Mutations in a helical minibinder against a Bacillaceae cytosolic protein

Target, a cytosolic protein from Bacillaceae: MPILRPIMGRFEKQCETSDQHLDPTLQTRYYKKNSSELFLLLEQLLRRKQNLRIISSSREHGEIAAELNGAKKCFAVITVTGLMPLETAVDITISTEQSSPLGIYPTLKKELLSLYDAINNEFEFIGAGRYGNK

Starting binder, 85 residues: MEEEEEEEEEMEEEFQFIISQLRKRLKKRINKAISRVLSRNGGGEDGEDAIIAIQHKMKRRLRLFIILIFLFFAFQRRAKKEKEQ

In silico complex, binder last:
Amino acid sequence: MPILRPIMGRFEKQCETSDQHLDPTLQTRYYKKNSSELFLLLEQLLRRKQNLRIISSSREHGEIAAELNGAKKCFAVITVTGLMPLETAVDITISTEQSSPLGIYPTLKKELLSLYDAINNEFEFIGAGRYGNK
Amino acid sequence: MEEEEEEEEEMEEEFQFIISQLRKRLKKRINKAISRVLSRNGGGEDGEDAIIAIQHKMKRRLRLFIILIFLFFAFQRRAKKEKEQ
Repeated sequence: MPILRPIMGRFEKQCETSDQHLDPTLQTRYYKKNSSELFLLLEQLLRRKQNLRIISSSREHGEIAAELNGAKKCFAVITVTGLMPLETAVDITISTEQSSPLGIYPTLKKELLSLYDAINNEFEFIGAGRYGNK
Repeated sequence: MEEEEEEEEEMEEEFQFIISQLRKRLKKRINKAISRVLSRNGGGEDGEDAIIAIQHKMKRRLRLFIILIFLFFAFQRRAKKEKEQ
């Protein structure tokens, strides 16, 4: 019976968002803001964030790559995708080389959701998972 | 000490160049894929859904490639520090 494979997820060294994610909190989040404007404001938000260093930022491609130096060193890449003039998707992938005795995935998820929480405080959240999750 | 800092700066510059080239190549692929969808479907609702799917798929690939590059450089730095003990 292959039902034990999900148990190993605690040791995954990568956490990412997607519309189809089985975990509702990790579904892609959508915001009512122009994508260029959201990107600019998001970049400013991240530059003010403690323990976060932007390594690469491209307004043209809608991407921010950052290093997070909290309890564990992590790397995050955030993409901003404009679908309609006031419908913008934000996706996050976060990963690490470091480990934890009980698994590092909960730490990655916590960091990812902390980023989404900061974004939700700045912008009007529309829904997640292409609005199956409001 | 100055030589070590200059070496780190050169590695960072190489990293930025690699990411810039990756971005350009993936943007070309995204635009090409979108153009093919528009040629077949036009701008209808099915075409819009296909374009959205292409954007999400290619943007995820870009995030994963950038992450892999970050991890490679982090591994190189750690290996270098261990040799200097």

The site was mainly a face of target β-strands. Binder helix 1 lay along target I55 to E63. Binder helix 2 ran from target L83, across T81 and T79, to a hydrophobic patch around V77 and F75. All structures and binding effects described here were computed, and none is an experimental result. Each mutant was made from, and compared with, the best design up to that point, called the incumbent. Mutated positions are always the binder's.

1. The first mutant combined R to K at position 23 with I to V at position 66. R23 had hydrogen-bonded to target S56, formed a salt bridge with E63 and rested against S58 and H61, while I66 touched target V77. The mutant ranked far worse and was dropped. It could not be placed reliably on the target. Lysine may have been unable to reproduce arginine's network, although the two mutations were not separated.

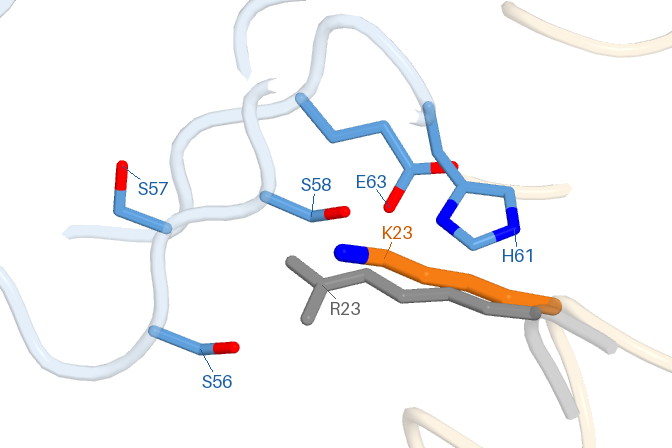
R to K at position 23, overlaid on the earlier design's pose, with the old side chain gray, the new one orange and target S56, S58, H61 and E63 blue. Only one of the repeated predictions is pictured each time, with dashes for its possible hydrogen bonds; only those that persist from model to model count as bonds in the text.

2. R to I at position 63 replaced an arginine that lay across target V77, T79, D91 and T93 and hydrogen-bonded to both threonines. This was predicted to be strongly deleterious, and R63 stayed. No dependable binding mode emerged, probably because a short, nonpolar side chain could neither span those strands nor bond to their hydroxyls.

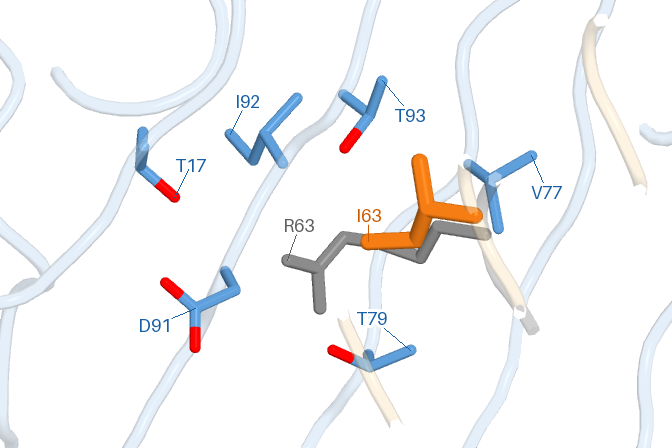
R to I at position 63, overlaid on the earlier pose, with target V77, T79, D91 and T93.

3. L to Q at position 62 changed a leucine that sat against target E63. The modelled interface improved, and this mutant became the incumbent. Q62 kept the contact and added a hydrogen bond, suggesting that an amide suited the carboxylate better than a hydrocarbon did. Elsewhere, binder R23 gained a backbone hydrogen bond to target H61, and binder A74 lost contact with target F75.

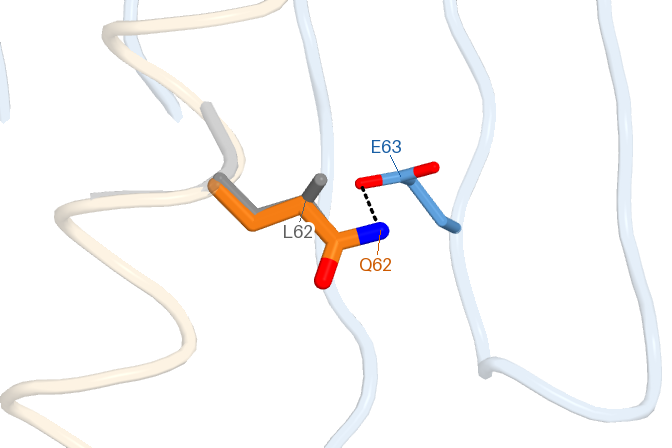
L to Q at position 62, beside target E63.

4. K to V at position 59 replaced a lysine that touched target T79 and hydrogen-bonded to the backbone of V80. The mutation was expected to hurt badly and was discarded. V59 still met target T79 but made no hydrogen bond, and binder R60 and L71 lost their packing against target E16 and E97, respectively. Beyond the missing bond, valine's β-branched shape may have fitted this helical position poorly.

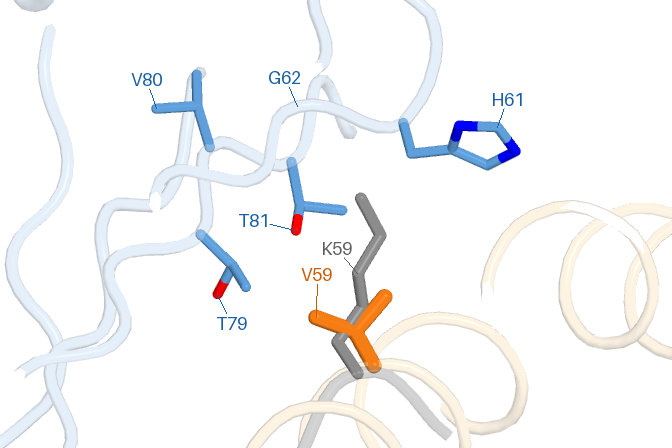
K to V at position 59, with target H61, T79, V80 and T81.

5. E to Y at position 48 came with K to Q at position 59. E48 had no persistent partner, whereas K59 contacted target T79 and V80. The pair ranked worse and was not kept. Y48 met target M84 and bonded to the backbone of L83, and Q59 bonded to target T81. Binder I52 gained contact with target Y131, while binder F70 left target A65. The new contacts may not have compensated for the lysine's, but either mutation could have been responsible.

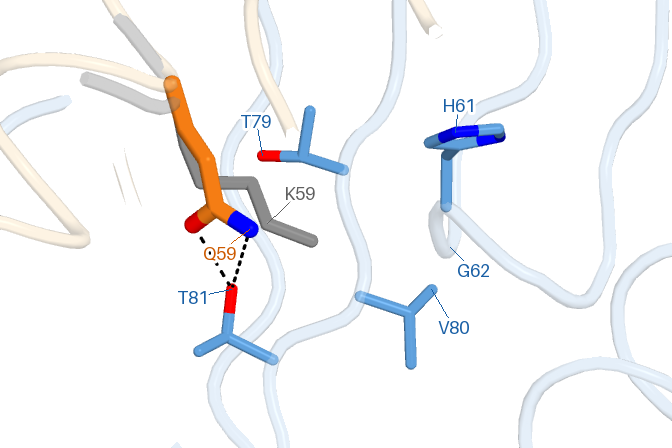
K to Q at position 59, with target H61, T79, V80 and T81.

6. This mutant carried R to E at position 40 and I to V at position 52. R40 had made no lasting contact, and I52 leaned on target L83. Together they were predicted to be beneficial, and both entered the incumbent. V52 touched target R130 as well as L83, while E40 remained unengaged. The smaller side chain may have settled better, but the contacts explained little of the gain.

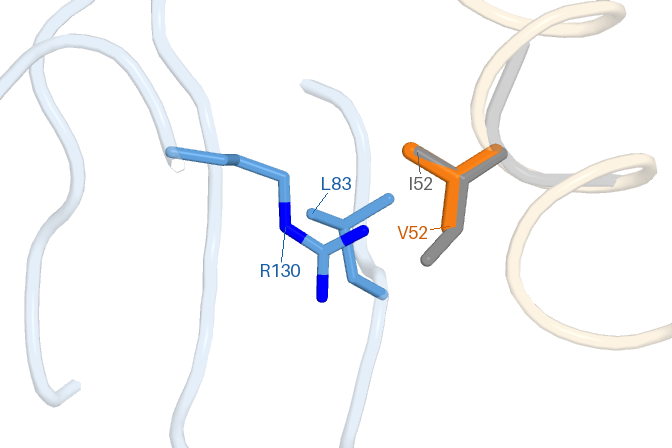
I to V at position 52, with target L83 and R130.

7. W was substituted at the site facing target S56, S58, H61 and E63, a single mutation of R to W at position 23. The modelled interface deteriorated sharply, so the incumbent stood. The binder had no reliable placement, plausibly because a bulky, uncharged indole could not replace the salt bridge to target E63.

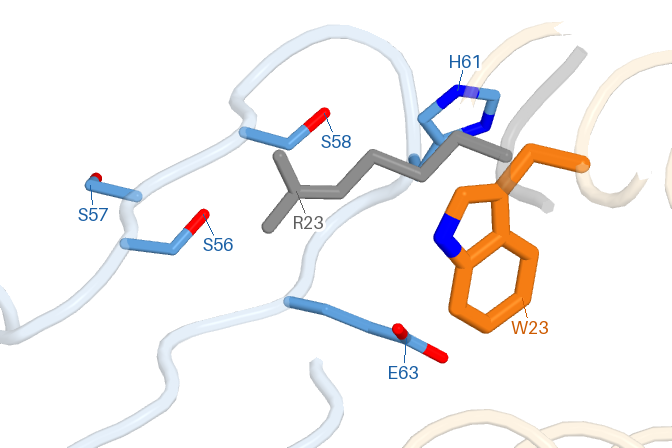
R to W at position 23, with target S56, S58, H61 and E63.

8. R to K at position 23 was paired with D to A at position 49. R23 had held its network around target S56 and E63, and D49 formed a salt bridge with target R130. The combination was predicted to be very harmful and was set aside. Its position on the target was uncertain. As in mutant 1, positive charge alone may have been insufficient at position 23, although removing the D49 salt bridge could also have mattered.

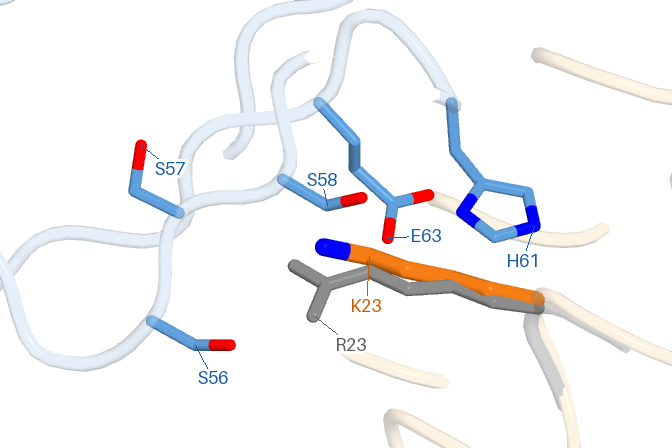
R to K at position 23, overlaid on the earlier pose, with target S56, S58, H61 and E63.

9. R to E at position 23 and R to Y at position 78 replaced arginines that formed salt bridges with target E63 and E97, respectively. The mutant ranked far worse, and both arginines stayed. No convincing complex was obtained. The likely causes were the loss of both ion pairs and repulsion between binder E23 and target E63.

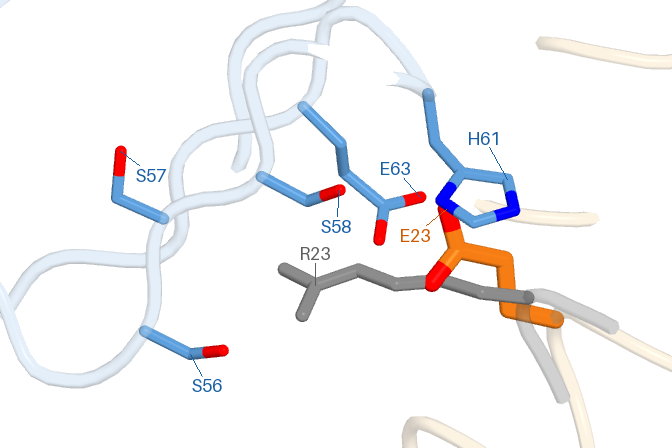
R to E at position 23, overlaid on the earlier pose, with target S56, S58, H61 and E63.

10. E to L at position 48 accompanied R to K at position 63. E48 had only grazed target M84, while R63 touched target V77 and D91 and bonded to T79 and T93. The predicted effect was severely deleterious, and neither mutation was kept. The binding mode was unresolved. Read with mutant 2, this suggested a need for arginine's broad guanidinium group, which can bond to two hydroxyls at once, though L48 may have contributed.

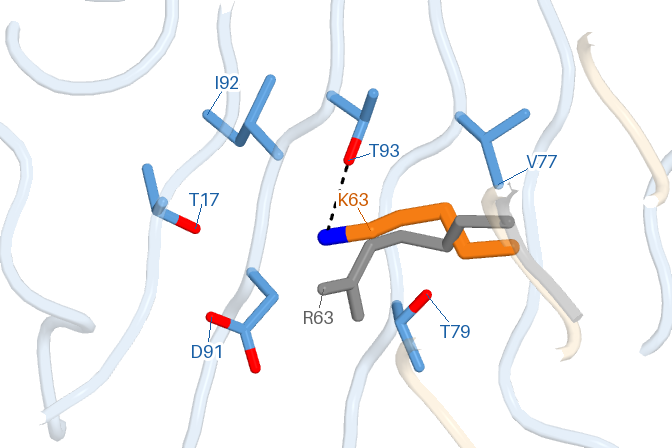
R to K at position 63, with target V77, T79, D91 and T93.

11. I to T at position 66 altered a residue lying against target E63 and V77. It was expected to help and was carried forward. T66 preserved both contacts and hydrogen-bonded to target E63, and binder Q62 gained a bond to the backbone of target H61. Threonine seemed to suit this boundary, offering a hydroxyl to the acid and a methyl group to the valine.

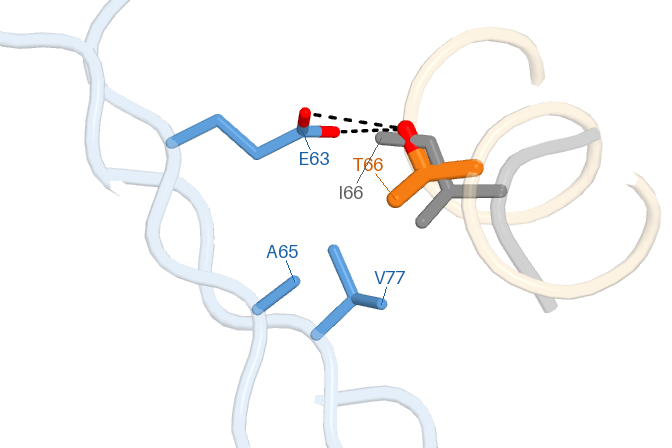
I to T at position 66, with target E63, A65 and V77.

12. K to A at position 59 was combined with L to F at position 71. K59 now bonded to the backbone of target H61 and touched T79, and L71 rested on target F75 and E97. The pair was predicted to be roughly neutral, leaving the incumbent in place. A59 retained only target T79, while F71 added target S95 and T96 to the leucine's contacts. The wider packing may have offset the lost bond, or helix-friendly alanine may simply have been easier to accommodate than valine or glutamine.

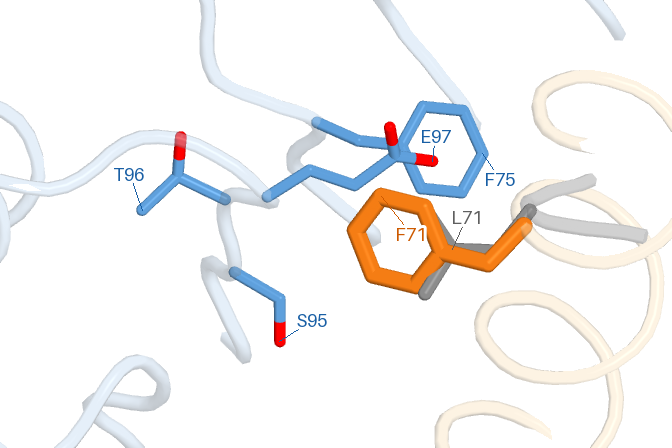
L to F at position 71, with target F75, S95, T96 and E97.

13. The next mutations were F to A at position 15 and K to E at position 24. F15 had packed against target I55, and K24 just brushed target H61. The mutant ranked about level and was not adopted. A15 lost its contact, and E24 hydrogen-bonded to target H61 but approached the like-charged target E60. Binder E12 reached target I55 and paired with R53, and binder R63 gained a salt bridge to target D91. Gains and losses may have cancelled.

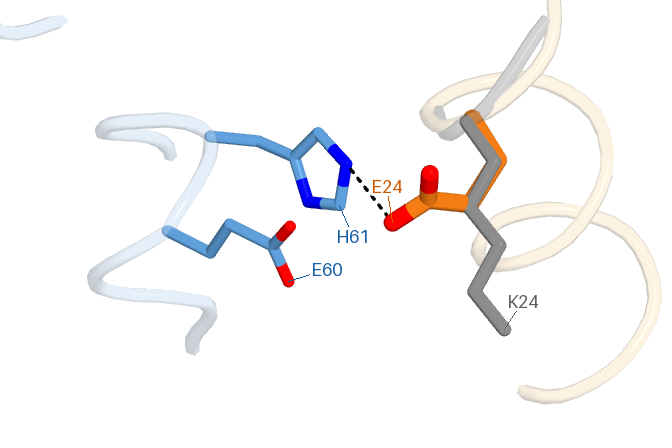
K to E at position 24, with target E60 and H61.

14. R to E at position 23 was now made alone, reversing the charge of the residue bonded to target S56 and E63. It was predicted to be highly harmful and was rejected. Again no trustworthy placement emerged, so this mutation did not need its partner from mutant 9 to disrupt the model. An acid facing target E63 was the probable cause.

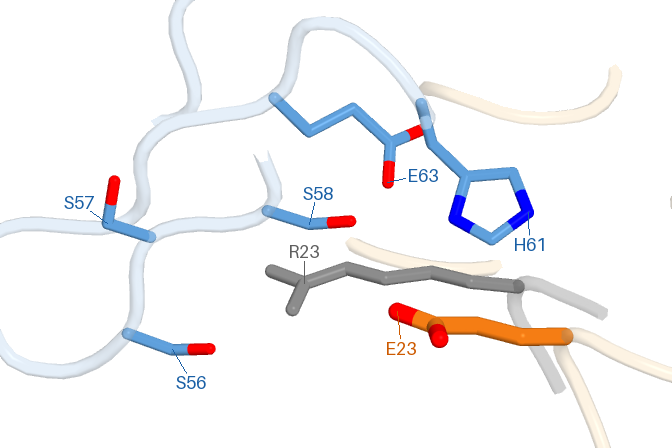
R to E at position 23, with target S56, S58, H61 and E63.

15. T to W at position 66 replaced the threonine that bonded to target E63 and touched V77. The modelled interface deteriorated greatly, and T66 remained. The binder found no well-defined position, perhaps because a space that accepted isoleucine or threonine was too small for an indole.

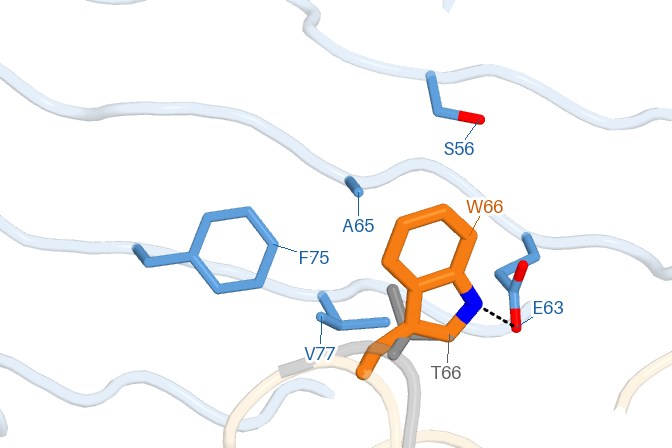
T to W at position 66, with target S56, E63, A65, F75 and V77.

16. R to E at position 60 came with F to L at position 70. R60 had formed a salt bridge with target E16, and F70 lay against target I55 and F75. This mutant ranked far worse and was dropped. The complex was too uncertain to assign contacts. Repulsion from target E16 was a plausible cause, but reduced packing at position 70 could not be excluded.

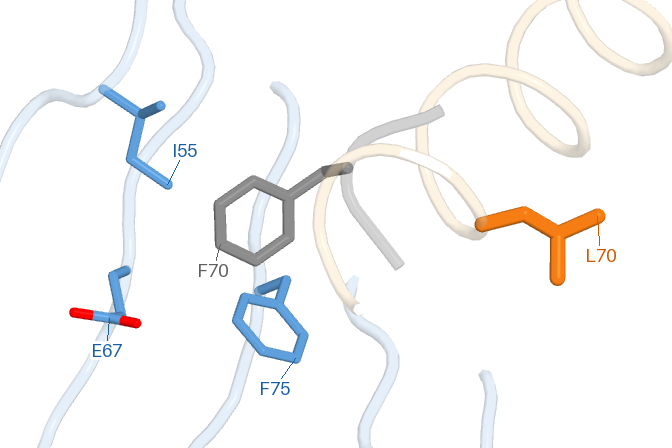
F to L at position 70, overlaid on the earlier pose, with target I55, E67 and F75.

17. E to Y at position 48 was paired with F to M at position 70. E48 lacked a stable contact, and F70 touched target I55 and F75. The pair was predicted to be helpful and joined the incumbent. Y48 packed against target M84 and hydrogen-bonded to E87, while M70 kept target F75 and exchanged I55 for A65. Binder D49 regained its salt bridge with target R130, and binder A74 its contact with target F75. Tyrosine's reach and methionine's flexibility may have seated helix 2 better, but neither was tested alone, and Y48 had also appeared in the lower-ranked mutant 5.

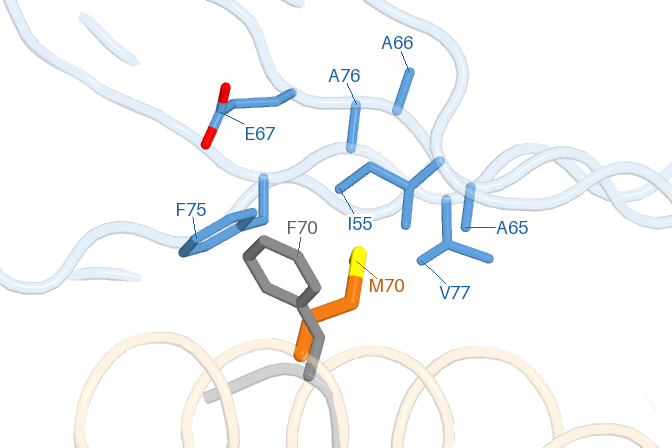
F to M at position 70, with target I55, A65, F75 and V77.

Mutant 17 was the best design overall, ranking far better than the start, with a confidently predicted interface. It carried R to E at position 40, E to Y at 48, I to V at 52, L to Q at 62, I to T at 66 and F to M at 70.

Final binder: MEEEEEEEEEMEEEFQFIISQLRKRLKKRINKAISRVLSENGGGEDGYDAIVAIQHKMKRRQRLFTILIMLFFAFQRRAKKEKEQ

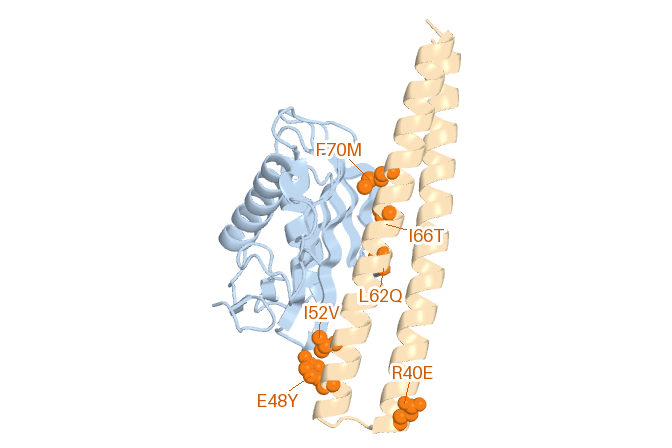
The final complex, with the target pale blue, the binder pale orange and the side chains that differ from the start as orange spheres.

Against this target, the predictions favored two binder arginines as anchors: R23 at target S56 and E63, and R63 across target T79, D91 and T93. Every mutant lacking either ranked far worse, although lysine was only tried alongside other mutations. They also favored uncharged hydrogen-bond donors around target E63, with binder Q62 and T66 each helping as a single mutation. Hydrophobic binder residues I67, M70, L71 and A74 covered the patch around target F75, while binder Y48 and V52 met target M84 and L83. Support for M70, Y48 and V52 came only from paired mutations, as did the case for keeping binder D49 and R60 opposite target R130 and E16. Lysine remained the choice at binder position 59, though alanine was tolerated alongside F71. The predictions most clearly disfavored an acid or tryptophan at binder position 23, isoleucine at 63, valine at 59 and the bulk of tryptophan at 66.